# Substitutions in a nanobody against an Mrr-like N-terminal domain

A binder for this site has to cover hydrophobic side chains on a largely helical surface while accommodating the lysines, arginines and glutamates among them. The target is a restriction system protein with an Mrr-like N-terminal domain, from the Patescibacteria group, and the binder is a nanobody (VHH). All structures and outcomes here are computed, and none is measured in the laboratory.

Target sequence: MVKRIAGELYQRASINDLILFCLLTKKPSCDFEDLVNECFRNFPKVFCFSKIKKWPDSRKLDRPLRTLRKKKLIKGSPEKGFSLTSTGKQRAEEVVKSFRQEKLKI

Starting nanobody: QVQLVESGGGLVQPGGSLRLSCAASRSISRFPEMGWYRQAPGKERESVASHLIYGTTEYADSVKGRFTISRDNAKNTVYLQMNSLKPEDTAVYYCTTLTARGLTESWGQGTQVTVSS

Here is the predicted structure of the unmutated complex.
């Protein structure tokens, strides 16, 4: 078993795809604070502040969440929580497959 | 960290069946993917079957129709039902998962399956 180098698994994934992956494991829905925490815990280099890297930067989710809702991949709001749509679940599973199946990444 | 322990391998005649089990050390209900890989001597490890969190399954063409992967979340166990076994299925079979935390892979130690008359 070969472990990948830091950051390797998400080099080809967009920030939108990383958020979809984080929502995939949070059921039935994930409020904004839980989502920020999950994104930071899984992908700290993407979701940290530029100066204080040990803190999550919630602003990095603003534009991606708007895009994901516009594309109907997620539903909900920061107040009511976010969840994957049927199409979002399909896309999130595709993201999982890209992390596992590409021969260079396994 | 999750530990994976495979069982159910062995020697079987062509046309026979085996059921592999993979016990996980914690709940698998939130795992994005669990799967089975195999490696024959002198060959690269290859994907056999995968079971994604929302129920999608995928199979290598060489095993499609003969093998079935399933999850039992209550038992924290993934199964590979292997039917109509052929000598070319001889390999060490590994249970694997992709965990959410840090996008790390977890692998078991493997279980030998030998199909021989």
């Amino acid at each position: 078993m070969v472990k990948r180098i830091a950051g390797e698994l998400y080099q080809r994934a967009s920030i939108n795809d990383l958020i979809l992956f984080c929502l995939l494991t949070k059921k039935p829905s994930c409020d904004f604070e839980d989502l920020v925490n999950e994104c930071f815990r899984n992908f700290p280099k993407v979701f940290c502040f530029s100066k204080i890297k040990k803190w999550p930067d919630s602003r990095k989710l603003d534009r991606p969440l708007r895009t994901l809702r516009k594309k109907k991949l997620i539903k909900g709001s920061p107040e009511k929580g976010f969840s994957l749509t049927s199409t979002g679940k399909q896309r999130a599973e595709e993201v999982v497959k890209s992390f596992r199946q590409e021969k260079l990444k396994i | 960290q999750v530990q994976l322990v495979e069982s159910g391998g062995g020697l079987v005649q062509p046309g026979g069946s085996l059921r592999l089990s993979c016990a996980a050390s914690r709940s698998i209900s939130r795992f994005p993917e669990m799967g089975w890989y195999r490696q024959a001597p002198g060959k690269e490890r290859e994907s056999v079957a995968s079971h994604l969190i929302y129920g999608t399954t995928e199979y290598a063409d060489s095993v499609k129709g003969r093998f079935t992967i399933s999850r039992d979340n209550a038992k924290n166990t993934v199964y590979l039902q292997m039917n109509s076994l052929k000598p070319e299925d001889t390999a060490v079979y590994y249970c694997t998962t992709l965990t959410a935390r840090g996008l790390t892979e977890s692998w078991g130690q493997g279980t030998q399956v030998t199909v021989s008359s």

Numbering is sequential along each chain and follows no antibody scheme. Each trial makes substitutions in the reference, the best design so far, and is compared with it.

## CDR3 and its neighbouring loops

In trial 1, following R30N, E58D and L98F, the complex is predicted to be more stable. Binder L98 in CDR3 reaches only target F99, whereas phenylalanine reaches target I5, F21, V96, F99 and R100. In CDR1, N30 rests against target T25 without the arginine's hydrogen bond to its backbone, and in CDR2, D58 loses the glutamate's salt bridge to target K97. The ring's wider coverage is a plausible source of the gain, although the three changes are not separated. All three enter the reference.

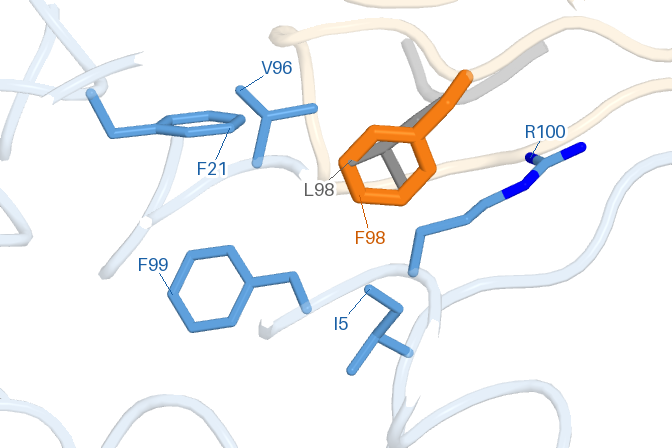
L98F beside target I5, F21, V96, F99 and R100, with the old side chain in gray, the new one in orange and target residues in blue. Throughout, dashed lines are the polar contacts of just the one model drawn; a bond that most other predictions lack is treated as absent in the text.

Trial 2, T99G in CDR3, registers a predicted affinity gain. Both threonine and glycine only graze target F21, so direct contact does not explain it. The adjacent binder F98 exchanges target F21 for K103, and binder I53 and Y54 gain target K27. Glycine may let the loop settle differently. T99G is carried forward.

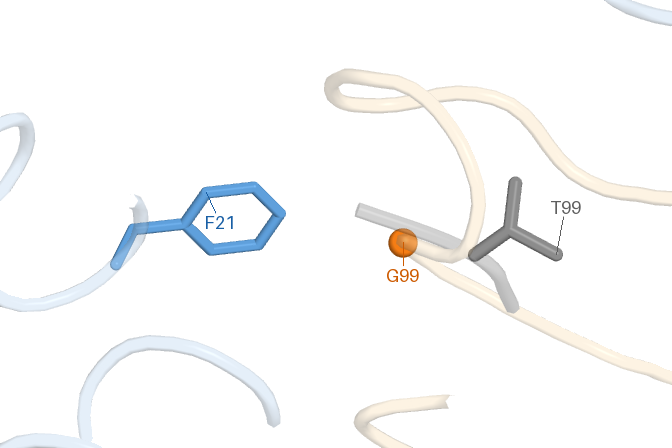
T99G beside target F21.

In trial 3, the affinity of the G55L and G99L variant is estimated to be far below that of the reference. Binder L55 in CDR2 forms a backbone hydrogen bond to target E93, which glycine only grazes, while L99 makes no lasting contact. Binder F98 returns from target K103 to F21, reversing the previous shift. Either glycine may permit a loop shape that leucine disfavors, and both are retained.

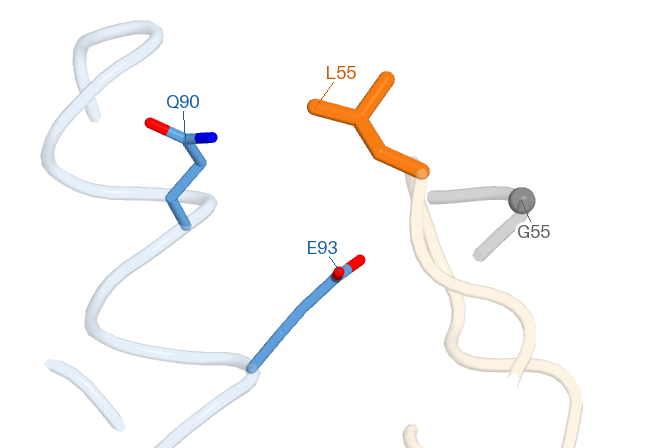
G55L beside target Q90 and E93.

In trial 4, introducing L52P and F98Y is predicted to make the binder a much looser partner. In the reference, binder L52 in CDR2 lies against target E93, V96 and K97, and binder F98 against target V96, F99, R100 and K103. The variant yields no reliable bound structure, so its contacts cannot be read. Proline could distort CDR2, or the tyrosine hydroxyl could be costly to bury.

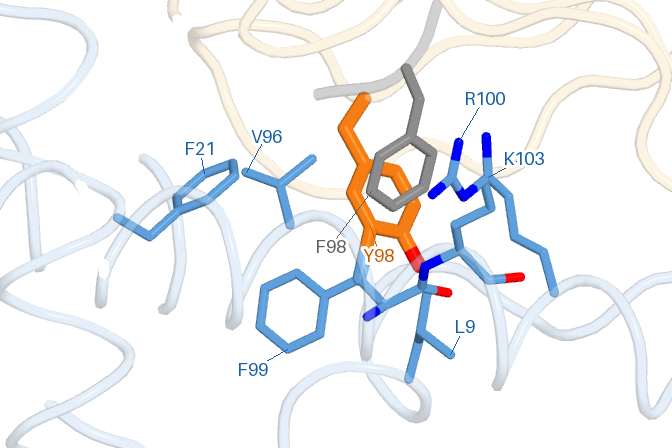
F98Y with target L9, F21, V96, F99, R100 and K103.

## The CDR2 edge and the charged rim

Modelling of trial 5 suggests that, with Y54S, the binder loses affinity. The CDR2 tyrosine spans target L24, K27, L84, K89 and E93, and its backbone hydrogen-bonds to E93. Serine contacts only E93, with which it forms a hydrogen bond. That polar contact apparently does not replace the surface covered by the ring, and the reference keeps Y54.

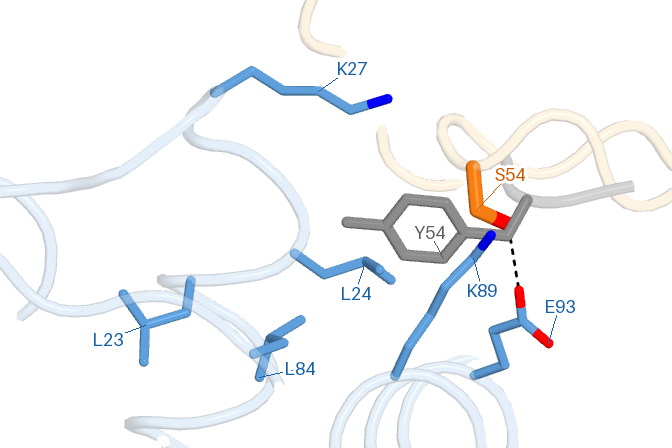
Y54S beside target L23, L24, K27, L84, K89 and E93.

With N30R and Y54L in trial 6, the binder is predicted to grip the target far less well. Binder R30 hydrogen-bonds to the backbone of target T25 and K26, where asparagine only brushes T25. Binder L54 keeps target L24, K89 and E93 but loses K27, L84 and the backbone hydrogen bond. The nanobody also shifts, bringing its framework residues W36 and Y37 to target R100 and breaking a salt bridge that binder D58 makes with target K97 in the reference. The added hydrogen bonds do not appear to compensate.

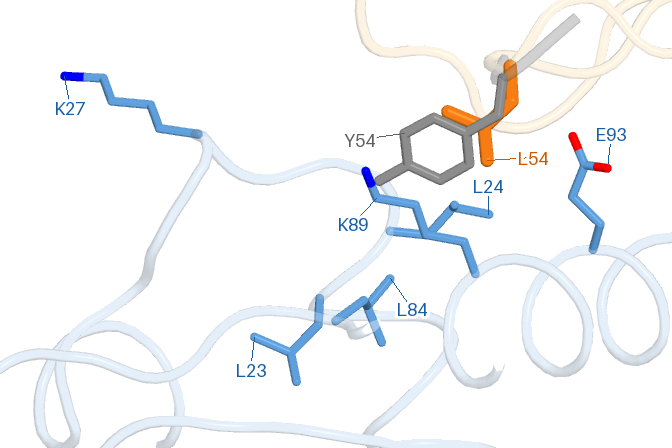
Y54L beside target L23, L24, K27, L84, K89 and E93.

In trial 7, following S29R, G55S and E105R, the modelled complex is less stable. Binder R29 in CDR1 makes no persistent contact, where serine grazes target K27, and S55 remains marginal to target E93. In CDR3, binder E105 lies at the fringe of target V2, K103 and L104, and arginine is equally peripheral, near target M1 and R100. Binder D58 switches its salt bridge from target K97 to R100. Extra positive charge may suit this basic surface poorly, but no substitution is isolated.

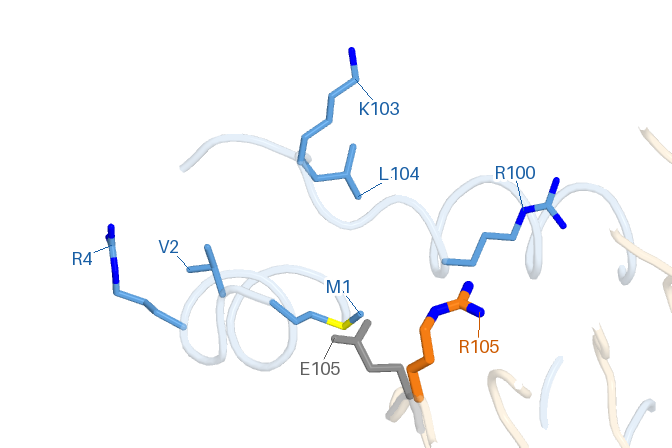
E105R beside target M1, V2, R4, R100, K103 and L104.

Trial 8, Y54A, registers a large predicted affinity loss. Alanine keeps contact with target E93, including the backbone hydrogen bond, but gives up target L24, K27, L84 and K89. Serine loses the same surface at a smaller cost, which suggests that its hydroxyl offers partial compensation at E93.

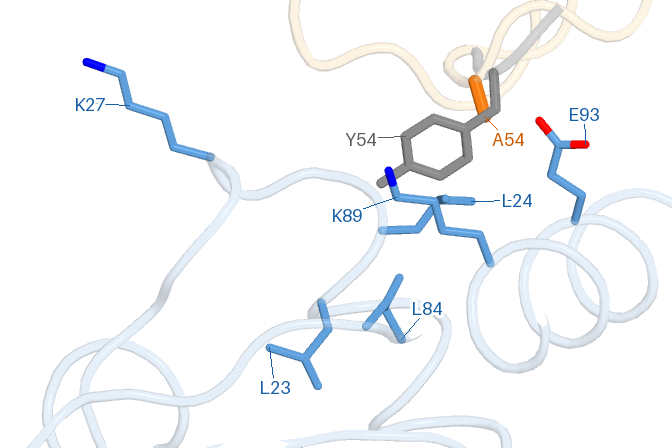
Y54A beside target L23, L24, K27, L84, K89 and E93.

In trial 9, the S50N and T56Y variant has a lower estimated affinity than the reference. Both positions are in CDR2. Binder N50 makes fuller contact with target R100 than serine does, while Y56 trades the threonine's hydrogen bond to target E93 for one to K97. Binder L52 and D58 both lose K97, so the tyrosine may displace existing partners as well as abandoning E93.

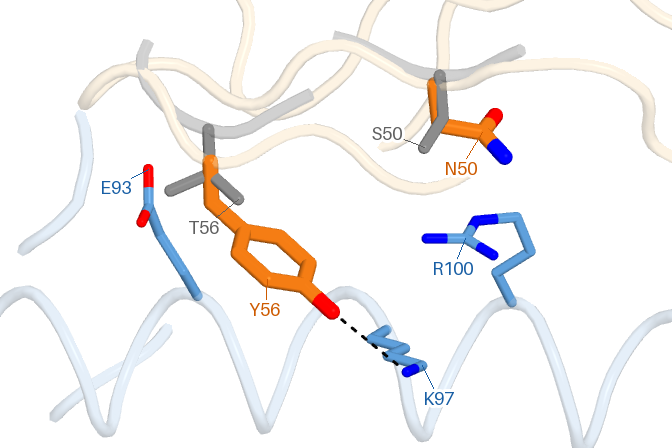
T56Y and S50N beside target E93, K97 and R100.

## The aromatic patch and the surface around target L24

In trial 10, introducing E33A and L103W is expected to give the target a much looser partner. Binder A33 in CDR1 still touches target R100 but loses the glutamate's salt bridge to it and the contact with V96. Binder L103 in CDR3 sits among target Y10, F21, F43 and F99. Tryptophan adds target L9 and a hydrogen bond to the N42 backbone, but loses F21 and a backbone hydrogen bond to K103. The missing charge pair, an oversized ring or both could be responsible.

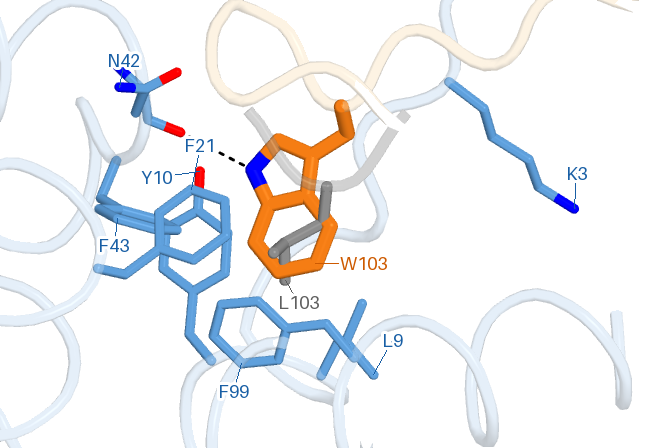
L103W beside target K3, L9, Y10, F21, N42, F43 and F99.

Modelling of trial 11 indicates that, with Y54R, D58E and F98L, the binder loses much of its affinity. Binder R54 only skims target L24, T25 and K27, and E58 touches target K97 without the aspartate's salt bridge. Binder L98 retains only F99 of the phenylalanine's four target partners. The nanobody shifts, and the simultaneous removal of two well-placed rings is a likely cause.

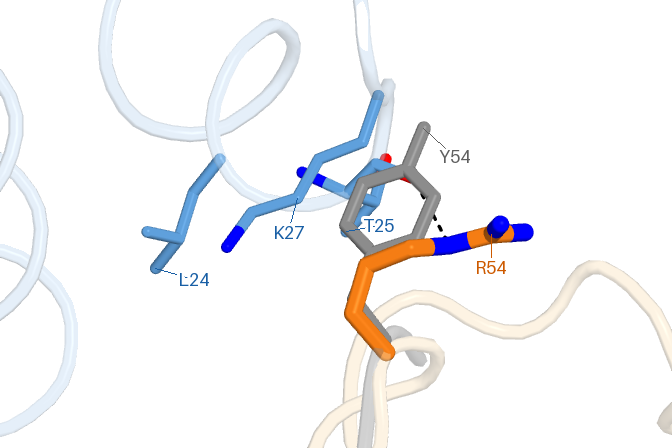
Y54R beside target L24, T25 and K27, with the old binder superimposed on the new pose.

With N30D, Y54W and G102H in trial 12, the predicted grip on the target is weaker. Binder D30 makes fuller contact with target T25. W54 preserves the tyrosine's contacts except target L84 and adds a hydrogen bond to the target L24 backbone. In CDR3, H102 loses the glycine's backbone hydrogen bond to target N42 and only brushes F21, R41 and N42. Because the ring contacts largely survive, the cost may lie elsewhere, though this trial cannot locate it.

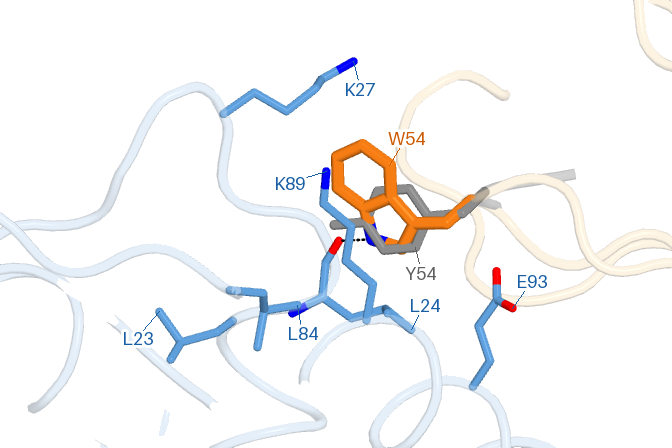
Y54W beside target L23, L24, K27, L84, K89 and E93.

In trial 13, following P32V and I53R, the complex is computed to be much less stable. Binder V32 in CDR1 keeps the proline's contacts with target L24, T25 and V96. In CDR2, R53 replaces the isoleucine's packing against target L24 and K27 with hydrogen bonds to the L24 and K26 backbone. The nanobody moves, and binder F98 loses target R100. Reduced nonpolar coverage or the loss of proline's rigidity could account for the result.

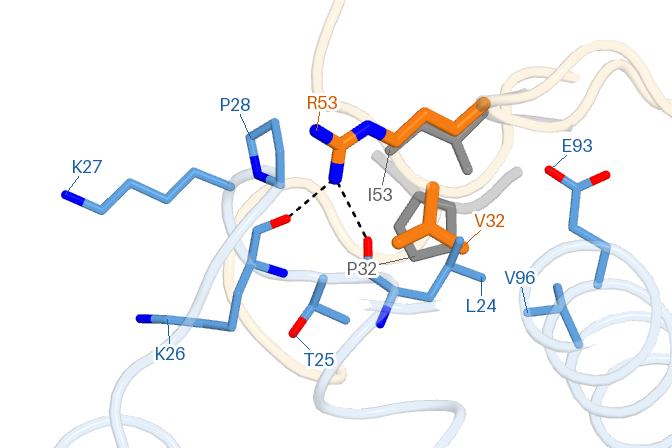
I53R and P32V beside target L24, T25, K26, K27, P28, E93 and V96.

Trial 14, Y54N, registers a large predicted drop in affinity. Asparagine hydrogen-bonds to the target L24 backbone and touches T25, but leaves E93 and the rest of the tyrosine's site. The nanobody shifts, and binder P32 loses target L24 and V96. Polarity alone seems insufficient here, since asparagine supplies neither the ring's coverage nor the serine's bond to E93.

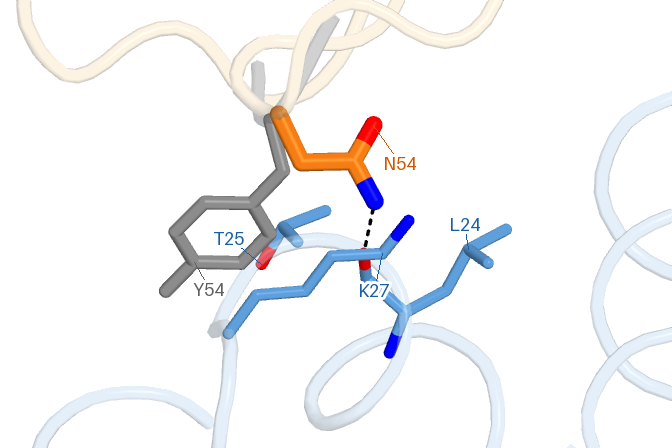
Y54N beside target L24, T25 and K27, with the old binder superimposed on the new pose.

## CDR3 and the target's C-terminal helix

In trial 15, the affinity of the Y54S and E105L variant is estimated to exceed that of the reference. Binder S54 again reduces the tyrosine's contacts to target E93. Binder L105 lies against target K103 and L104, which glutamate only skirts, and framework W107 of the binder also reaches target L104. Y54S alone is unfavorable in this same reference, so the gain points to E105L, probably through nonpolar contact with the target leucine and the lysine's aliphatic stem. Both substitutions are carried forward.

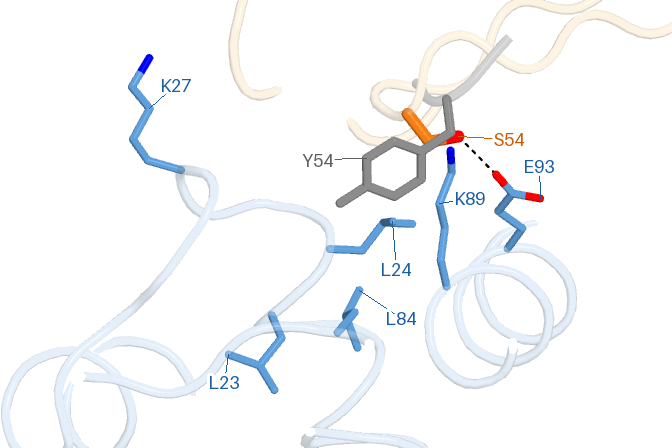
Y54S beside target L23, L24, K27, L84, K89 and E93.

In trial 16, introducing I53V, L103V and L105G is predicted to leave a far looser partner. Binder V53 keeps target T25 but loses L24. V103 retains only F43 of the four target aromatics and adds N42, while G105 loses the leucine's packing against target K103 and L104. The nanobody shifts. Shortening three hydrophobic side chains probably leaves the interface underfilled, but their shares are unknown.

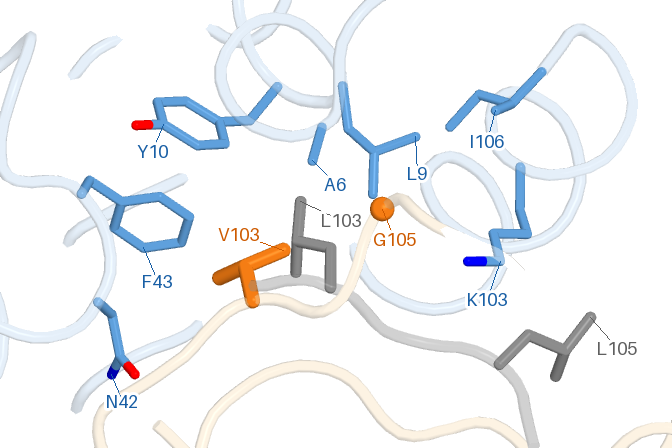
L103V and L105G beside target A6, L9, Y10, N42, F43, K103 and I106.

Modelling of trial 17 suggests that, with R101N in CDR3, the binder loses affinity. Binder R101 lies against target R41, despite their like charges, and hydrogen-bonds to target N42. Asparagine only grazes N42, although binder G102 regains its backbone bond there. The arginine's reach and hydrogen bonding appear to outweigh the repulsion, and it is retained.

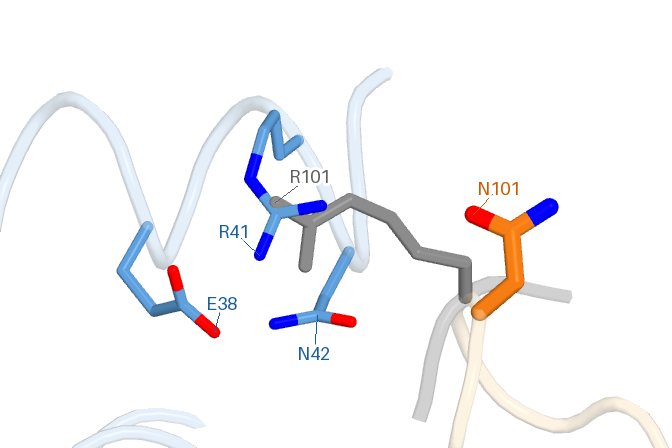
R101N beside target E38, R41 and N42.

With F98I in trial 18, the binder is predicted to hold the target far more weakly. Isoleucine contacts only target R100, losing V96, F99 and K103, and binder W107 loses target L104. A branched aliphatic side chain apparently cannot cover this helix face as the flat ring does.

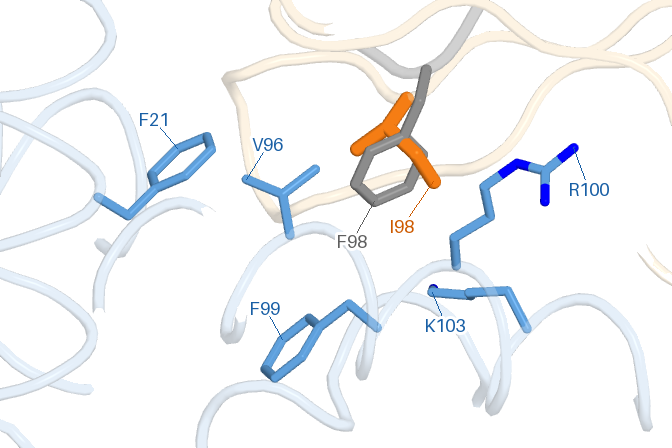
F98I beside target F21, V96, F99, R100 and K103.

## The resulting interface

The best design is that of trial 15, carrying R30N, Y54S, E58D, L98F, T99G and E105L. Its interface is modelled with confidence, and its predicted binding is far better than that of the starting nanobody.

Final nanobody: QVQLVESGGGLVQPGGSLRLSCAASRSISNFPEMGWYRQAPGKERESVASHLISGTTDYADSVKGRFTISRDNAKNTVYLQMNSLKPEDTAVYYCTTFGARGLTLSWGQGTQVTVSS

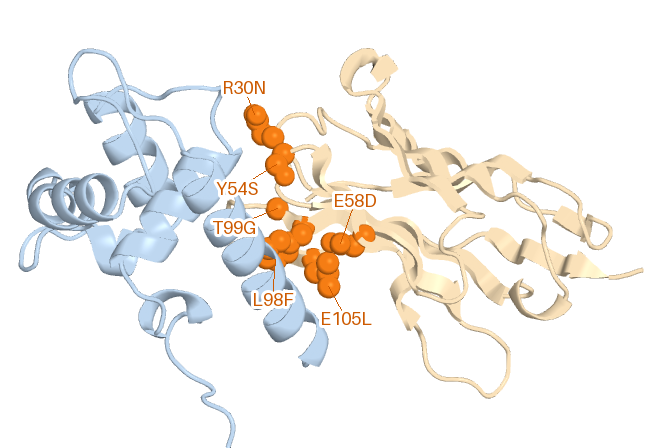
The whole final complex, with the target in pale blue, the binder in pale orange and side chains that differ from the start as orange spheres.

## What the predictions favor

The predictions favor a hydrophobic CDR3. Binder position 98 prefers phenylalanine across target V96, F99, R100 and K103, with glycine beside it at 99. Leucine at binder position 105 covers target K103 and L104, and leucine at 103 fits among target Y10, F21, F43 and F99. Variants with a larger or smaller residue at 103 fare much worse, though always alongside other changes.

At binder position 54, tyrosine outperforms every replacement tried alone. Serine, which hydrogen-bonds to target E93, is the least costly of these, and tyrosine combined with L105 remains untested. Binder P32, L52 and I53 supply nonpolar contact around target L24 and V96. The polar rim pairs binder E33 with target R100, binder D58 with target K97, binder T56 with target E93 and binder R101 with target N42.

The clearest changes to avoid are isoleucine at binder position 98, alanine or asparagine at 54, and asparagine at 101. Combined substitutions also argue, less directly, against replacing the loop glycines, shortening the hydrophobic side chains or adding arginines near the target's basic residues.